Side-chain changes in an antibody Fv modelled against a bacteriophage protein

The site on this bacteriophage protein posed a mixed chemical problem. A helix bearing aromatic and small side chains lay beside glycine-containing loops, with acidic and basic residues close together. An antibody Fv had to cover nonpolar surface there while accommodating both kinds of charge and exposed backbone.

Target sequence: MRIITRKKPAFMELFQTGVLIRIAAVKTEDGGWRLFGVWRDKDIAVFVEAARGGIREWSGLDYLAGFVASCGISLWEVHNKTERQGPV

Starting Fv: VH: QITLKESGPTLVKPTQTLTLTCTFSGFSFSTGVVIISWIRQPPGKALEWLASIWSSDLKDNNPSLKSRLTVTKDTSKNQVVLTMTNMDPVDTATYYCARLFNDGDEPYGLDVWGQGTLVTVSS VL: DIQMTQSPSSLSTSVGDRVTITCRASQGIRSNLAWYQQKPGKAPKLLIYAASSLPSGVASRFSGSGSGTDFTFTISSLQPEDVATYFCQQNYNIRLTFGQGTKLEIK

In silico complex, binder last:
């Protein structure tokens, strides 16, 4: 699966237009969280991008829940497993 | 200029309900980036977090006090309201509201505080 | 519940001295730690965020370091106006917790 990033406005547009079909949070090895959606019809995972580039992370899940709510996302998954080092 | 100010009674009798209002200016709620937190400090003691509310209306209360606390907002008035039931003399403290700001990958902590209001609980 | 343990509880030293205060979290909090200065009768003032970053307008003699569970706050050269109580605070999650404070006095 290819990984790309989009900043909040573009990520929200992809969600609101029905392009993203599975919104999920994954825990990083150092205890942070990343959020992604799966692009319908294109074996692509879209991660939320940080303002300075790269994949955006949140510390506690409650902060991420606030971001998810601000995007109008009512259904999402939480994967509590620590993300593996390297490609999966 | 960003400001927060607490308002409400300074004297409350045991068992009464405390209602405090935080009025802020210089910003308004925006989705996902602004959190208002209520913090208290008994005289000469450590700070204790009470409750927080997001612009999205998500909330969380200190679990040791959760049944006593209600936090609400009025976005049109730039206000957040804390209600605390069944007050007791041990709840005597200075009550603060403060902004918890998170700018993407840089959580700031409580970057702007109100001046605080001392609430005394006694007969 | 993330407990913050701060050391020492009080400190008395001389103008110009280096001051070091430590803070330990009961679990990993990444770099989600802030330091505050509080003078009597005043609200706390944010001095350090993200363990080591200074907000605009904060004097460069203040610094912070650490990540995970062990954090350090330093005043490189103590000034008379730095007499205050200093607190660490985790913001790893919304259930904020604070250290008990370090009272800093001048001999």
């Amino acid at each position: 699966m290819r990984i790309i990033t989009r900043k909040k406005p573009a990520f929200m547009e992809l969600f609101q237009t029905g392009v993203l079909i599975r919104i999920a949070a994954v825990k990083t090895e150092d205890g942070g969280w990343r959020l992604f959606g799966v692009w319908r019809d294109k074996d692509i995972a879209v991660f939320v991008e940080a303002a300075r580039g790269g994949i955006r992370e949140w510390s506690g899940l409650d902060y991420l829940a606030g971001f998810v709510a601000s995007c109008g996302i009512s259904l999402w998954e939480v994967h509590n497993k620590t993300e593996r080092q390297g490609p999966v | 200029q960003i400001t927060l100010k607490e308002s409400g009674p300074t004297l409350v009798k045991p068992t009464q309900t405390l209602t405090l209002t935080c009025t802020f200016s210089g910003f308004s709620f925006s989705t996902g980036v602004v959190i208002i937190s209520w913090i208290r400090q008994p005289p000469g003691k450590a700070l204790e977090w009470l409750a927080s509310i997001w612009s999205s209306d998500l909330k969380d209360n200190n679990p040791s006090l959760k049944s006593r606390l209600t936090v609400t907002k009025d976005t049109s008035k730039n206000q957040v309201v804390l209600t605390m039931t069944n007050m007791d003399p041990v709840d005597t403290a200075t009550y603060y509201c403060a902004r918890l700001f998170n700018d993407g990958d840089e959580p700031y902590g409580l970057d702007v505080w109100g001046q605080g209001t001392l609430v005394t609980v006694s007969s | 519940d993330i407990q913050m343990t701060q050391s020492p509880s009080s400190l008395s030293t001389s103008v110009g001295d280096r001051v070091t205060i430590t803070c330990r979290a009961s679990q990993g909090i990444r770099s989600n730690l802030a330091w505050y200065q509080q003078k009597p009768g005043k609200a706390p003032k944010l001095l350090i965020y993200a363990a080591s970053s200074l907000p605009s307008g904060v004097a460069s003699r203040f610094s912070g370091s650490g990540s995970g569970t062990d954090f350090t706050f330093t005043i490189s050269s103590l000034q008379p106006e730095d007499v205050a109580t200093y607190f660490c605070q985790q913001n790893y999650n919304i259930r904020l917790t604070f250290g008990q404070g370090t009272k800093l006095e001048i001999k």

The structures and their effects on binding all came from computational prediction, so they are plausible estimates and not measurements. Residues were numbered sequentially along each chain, not by an antibody convention. Each candidate was made from and compared with the best design so far, called the parent.

The first candidate changed Y to T at VL position 92, and predicted binding was improved. The tyrosine had rested against target S59 and hydrogen-bonded to the backbone of target G31. Threonine gave up both contacts but kept the main-chain hydrogen bonds to target S59 and G60, while VL R30 lost contact with target G32. These losses did not explain the gain, although they suggested that the ring was dispensable. This candidate became the parent.

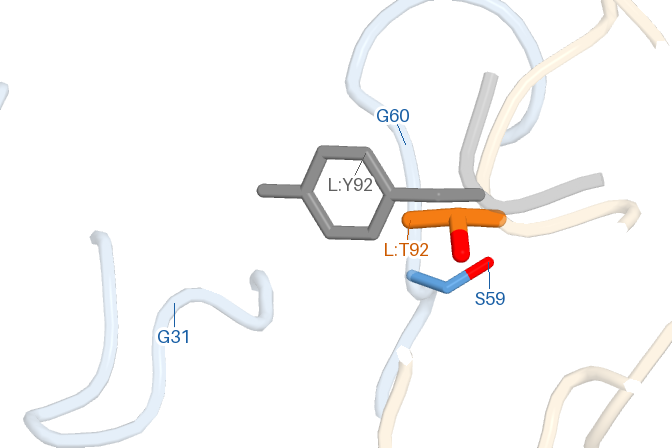
Y to T at VL position 92, with the old side chain in gray, the new one in orange, and target G31, S59 and G60 in blue. Only one of the repeated predictions is pictured each time, with dashes for its possible hydrogen bonds; only those that persist from model to model count as bonds in the text.

Combining W to F at VH position 54 with T to H at VL position 92 and I to P at VL position 94 was predicted to be severely damaging. In the parent, VH W54 touched target D62, VL T92 bonded to target S59 and G60, and VL I94 lay against target D62 and Y63 with a backbone hydrogen bond to D62. The candidate could not be placed reliably on the target. Proline lacks a backbone NH and may have broken that bond, but its effect was not isolated.

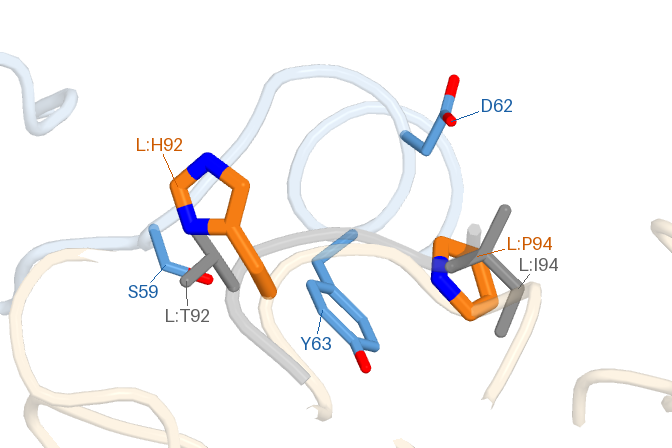
T to H at VL position 92 and I to P at VL position 94, with target S59, D62 and Y63.

Changing G to L at VH position 104, N to G at VL position 32 and T to A at VL position 92 reduced predicted binding. The backbone bonds survived, from VH 104 to target R56 and from VL 92 to target S59 and G60. VL 32 lost a faint contact with target S59, while VH W54 and N102 gained contacts with target G66 and Y63, respectively. Nothing in this pattern clearly accounted for the decline.

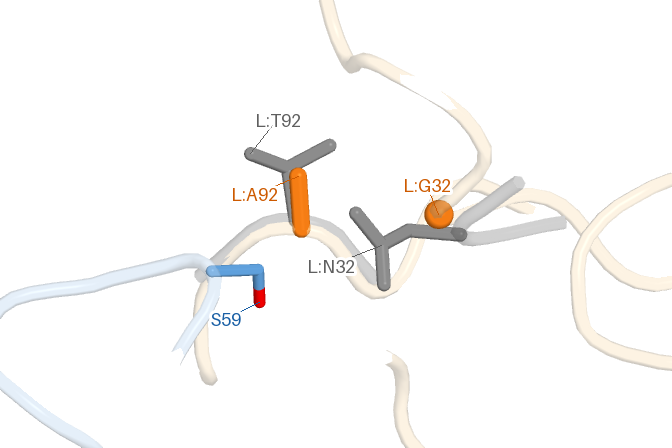
T to A at VL position 92 and N to G at VL position 32, with target S59.

A candidate with L to Y at VH position 58, P to R at VH position 107 and N to F at VL position 91 was expected to hurt binding greatly. All three original residues met the target helix: VH L58 at A65, VH P107 at Y63, and VL N91 through a backbone hydrogen bond to Y63. No dependable complex emerged, possibly because the larger replacements crowded the helix.

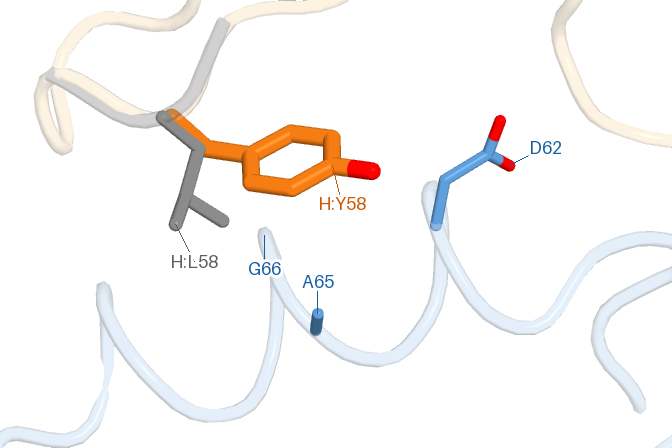
L to Y at VH position 58, superimposed on the parent's pose, with target D62, A65 and G66.

With T to V at VL position 92 and R to P at VL position 95, predicted binding fell sharply. VL T92 had bonded through its backbone to target S59 and G60, whereas VL R95 had no consistent target contact. The new binding geometry was uncertain. Proline may have distorted CDR-L3, or the threonine hydroxyl, which valine lacks, may have mattered.

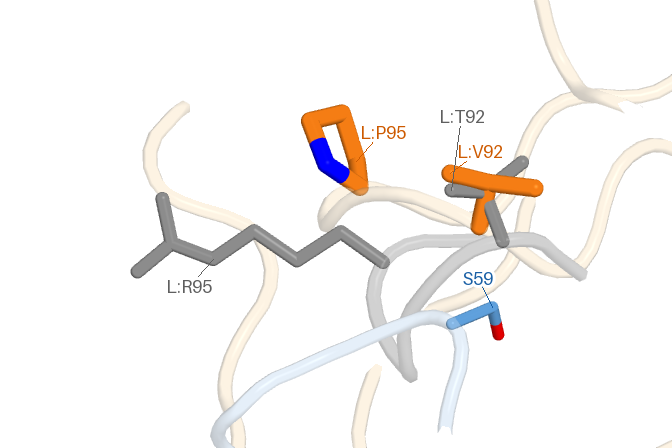
T to V at VL position 92 and R to P at VL position 95, superimposed on the parent's pose, with target S59.

On its own, W to F at VH position 54 left predicted binding essentially unchanged. The smaller ring exchanged contact with target D62 for contact with Y63 and G66, and VH D105 came to rest against target R52. The change was not kept. Its tolerance suggested that the earlier loss in a candidate containing it owed more to the accompanying VL changes.

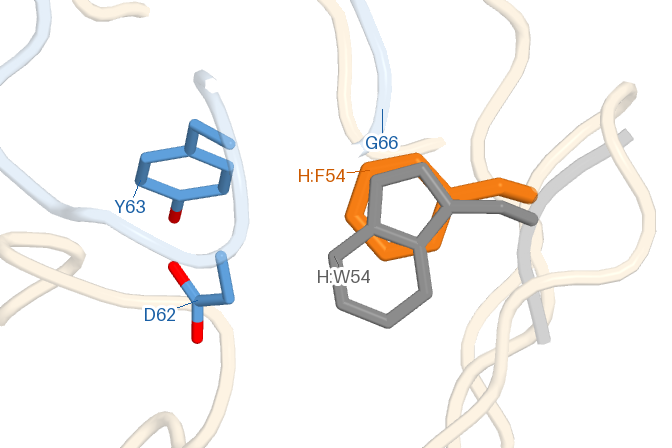
W to F at VH position 54, with target D62, Y63 and G66.

In VH, V to F at position 33, L to I at position 58 and D to G at position 103 together greatly reduced predicted binding. VH V33 had grazed target G66, F67 and S70, VH L58 had covered target A65, and VH D103 had only brushed target R56. The candidate had no convincing docked arrangement. Extra bulk beside the helix and a more flexible, less acidic CDR-H3 were both possible causes.

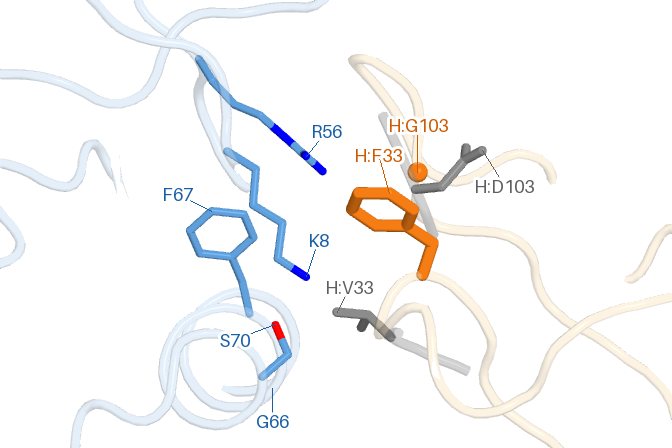
V to F at VH position 33 and D to G at VH position 103, with target K8, R56, G66, F67 and S70.

Pairing D to E at VH position 103 with N to V at VL position 93 was predicted to be damaging. The VH change preserved the charge near target R56, and the VL change put a branched side chain where the backbone had bonded to target Y63. Valine may have disfavored that loop shape, but the complex was too uncertain to reveal new contacts.

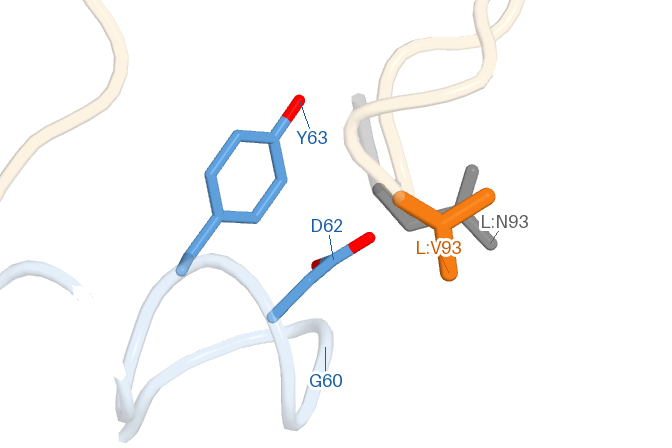
N to V at VL position 93, with target G60, D62 and Y63.

The combination of N to L at VH position 102, D to Y at VH position 105 and R to Y at VL position 30 caused a large drop in predicted binding. In the parent, VH N102 lightly touched target R56, W58 and Y63, and VH D105 lay against target A50 and bonded to the backbone of A51. VL R30 formed salt bridges with target D30 and E57, which tyrosine cannot do. No reliable placement was found, and the loss of charged partners for the target loops was a plausible reason.

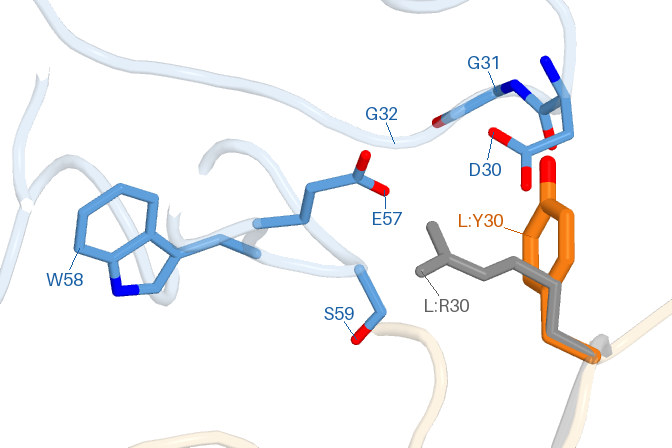
R to Y at VL position 30, superimposed on the parent's pose, with target D30, G31, G32, E57, W58 and S59.

Introducing G to D at VH position 104 and T to H at VL position 92 was expected to hurt badly. Both original residues had bonded through their backbones, VH G104 to target R56 and VL T92 to target S59 and G60. The replacements might have disturbed these close approaches, but no trustworthy structure was available to test that idea.

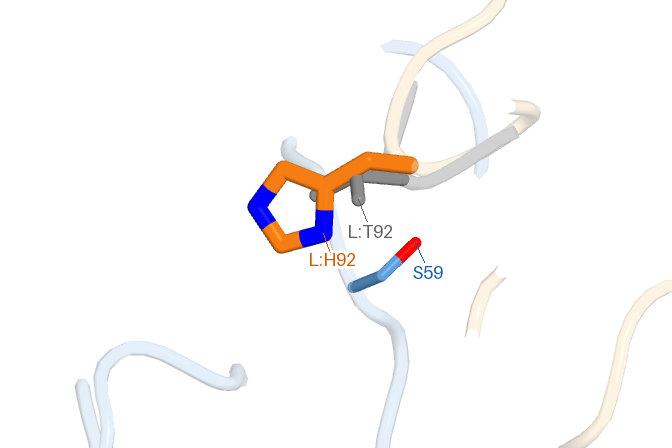
T to H at VL position 92, with target S59.

Three VH changes, V to D at position 33, W to F at position 54 and D to Y at position 60, improved predicted binding. Where valine had only skimmed the helix, VH D33 formed a salt bridge with target K8. VH Y60 lay against target D62, replacing an aspartate that had put two negative charges close together. VH F54 again shifted from target D62 to Y63 and G66, while VH S56 reached target A69 and VH D105 reached target R52. Since phenylalanine alone had been neutral, better charge matching at VH 33, VH 60 or both was the likely explanation. All three changes were carried forward.

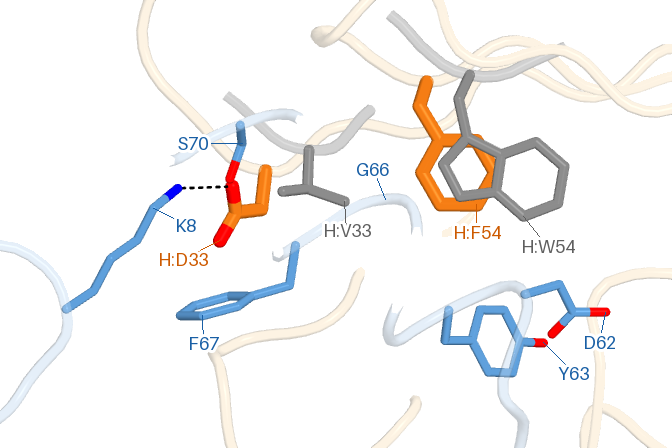
W to F at VH position 54 and V to D at VH position 33, with target K8, D62, Y63, G66, F67 and S70.

Changing N to D at VH position 102 and P to I at VH position 107 was predicted to be advantageous. The aspartate turned a marginal contact with target R56 into a salt bridge. The isoleucine set a nonpolar side chain against target Y63, which proline had not consistently reached in this parent. VH G104 also gained a main-chain hydrogen bond with target A51, although VH D105 lost contact with target A50. Either change could have supplied the benefit, and both entered the new parent.

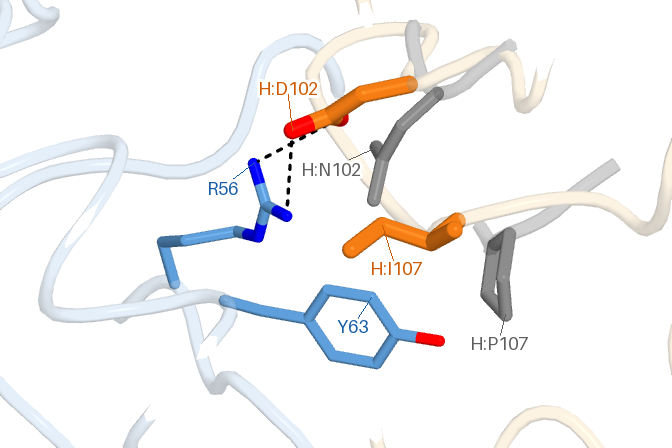
N to D at VH position 102 and P to I at VH position 107, with target R56 and Y63.

With D to T at VH position 102, D to Q at VH position 105 and T to W at VL position 92, predicted binding was reduced. VH T102 lost the salt bridge to target R56, and VH Q105 lost the one to target R52, though it still touched R52 and bonded to the A51 backbone. The bond from VH G104 to target A51 and the packing of VL R30 against target D30 also disappeared. VL W92 kept its backbone bonds and added contact with target G31 and S59, apparently too little to offset the missing charges.

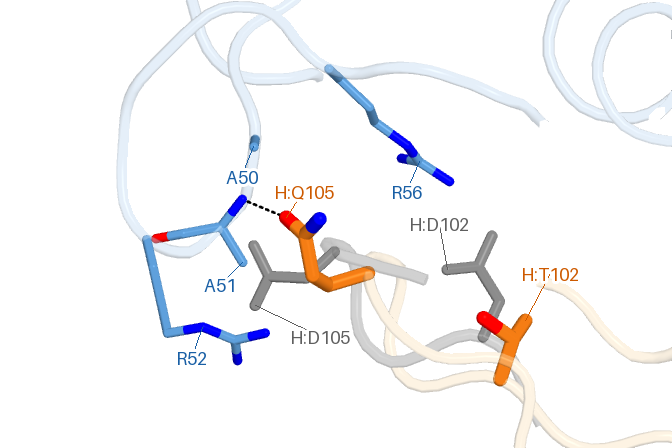
D to Q at VH position 105 and D to T at VH position 102, with target A50, A51, R52 and R56.

A candidate carrying D to E at VH position 105 and I to N at VL position 94 showed much weaker predicted binding. VH D105 had engaged the backbone of target A51 and R52 as well as the R52 charge, and VL I94 had covered target D62 and Y63. The new interface could not be defined with confidence. Glutamate may have been too long, or asparagine too polar.

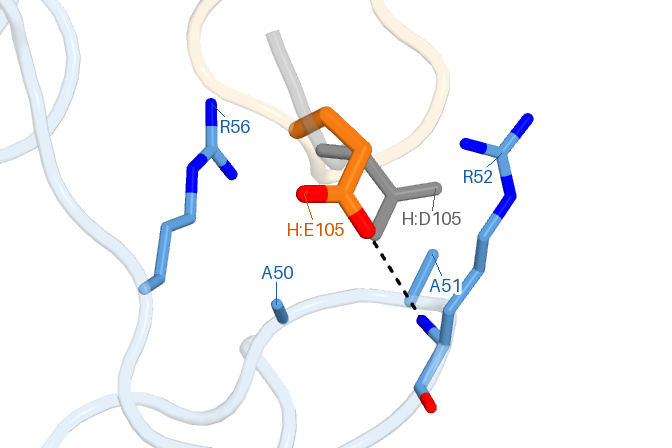
D to E at VH position 105, with target A50, A51, R52 and R56.

The single change of I to R at VL position 94 was predicted to be highly damaging. Although arginine could in principle pair with target D62, no credible complex was obtained. The isoleucine's compact nonpolar fit against target D62 and Y63 therefore seemed more valuable than an opposite charge.

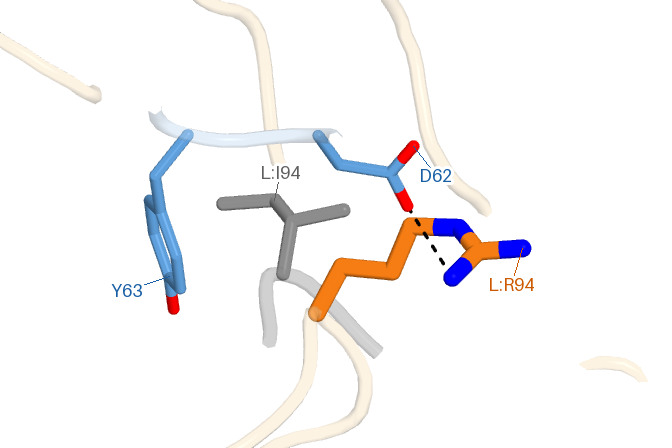
I to R at VL position 94, with target D62 and Y63.

Together, I to P at VH position 107, T to H at VL position 92 and I to P at VL position 94 strongly reduced predicted binding. Both prolines still touched target Y63, and VL P94 also touched target D62, but its backbone bond to D62 was gone. VL H92 bonded to and lay against target S59 but lost the main-chain bond with G60. VH Y60 gained a hydrogen bond to target D62, and VL R30 lost its packing against target D30. With packing largely retained, the broken CDR-L3 backbone bonds were a likely cause.

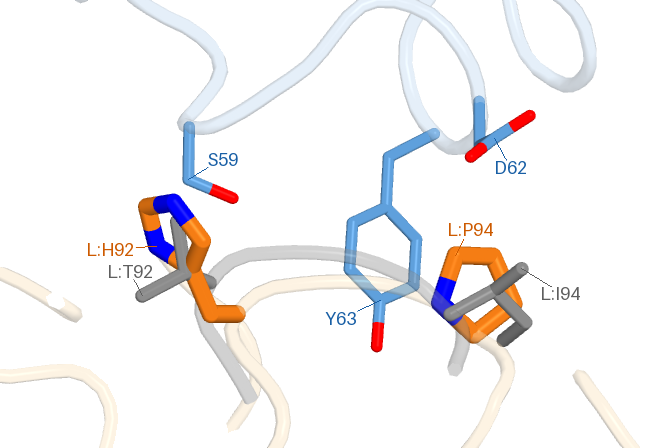
T to H at VL position 92 and I to P at VL position 94, with target S59, D62 and Y63.

The best design overall carried Y to T at VL position 92 and, in VH, V to D at position 33, W to F at position 54, D to Y at position 60, N to D at position 102 and P to I at position 107. Its predicted binding was greatly improved over the start, and its interface was modelled with moderate confidence.

Final Fv: VH: QITLKESGPTLVKPTQTLTLTCTFSGFSFSTGDVIISWIRQPPGKALEWLASIFSSDLKYNNPSLKSRLTVTKDTSKNQVVLTMTNMDPVDTATYYCARLFDDGDEIYGLDVWGQGTLVTVSS VL: DIQMTQSPSSLSTSVGDRVTITCRASQGIRSNLAWYQQKPGKAPKLLIYAASSLPSGVASRFSGSGSGTDFTFTISSLQPEDVATYFCQQNTNIRLTFGQGTKLEIK

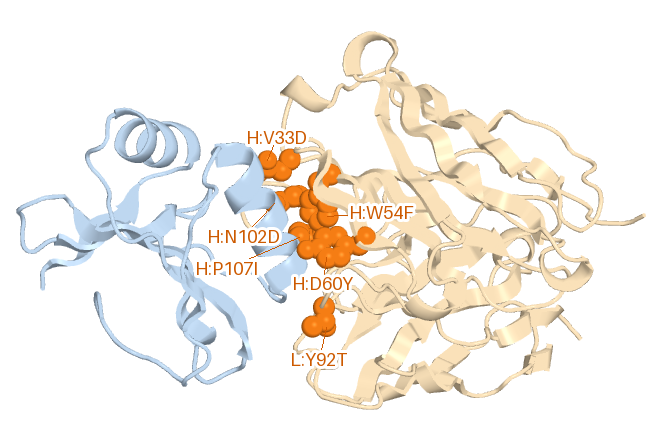
The whole final complex, with the target in pale blue, the Fv in pale orange and the side chains that differ from the start as orange spheres.

The predictions favored a nonpolar center around target Y63, formed by VH F54, L100 and I107 and VL I94, with VH L58 and S56 covering target A65 and A69. Either tryptophan or phenylalanine served at VH 54. Around this center they favored matched charges: aspartates at VH 33, 102 and 105 for target K8, R56 and R52, respectively, arginine at VL 30 for target D30 and E57, and a neutral tyrosine at VH 60 beside target D62. Most of these preferences were inferred from combined changes.

The predictions also favored an intact set of backbone hydrogen bonds from VL 91 to 94 to target S59, G60, D62 and Y63. Single changes supported threonine over tyrosine at VL 92 and isoleucine over arginine at VL 94. The features to avoid, as modelled, were proline in this part of CDR-L3, polar or charged residues at VL 94, an acid facing target D62, removal of the salt-bridging side chains, and possibly large aromatic rings at VH 33, VH 58 or VL 91.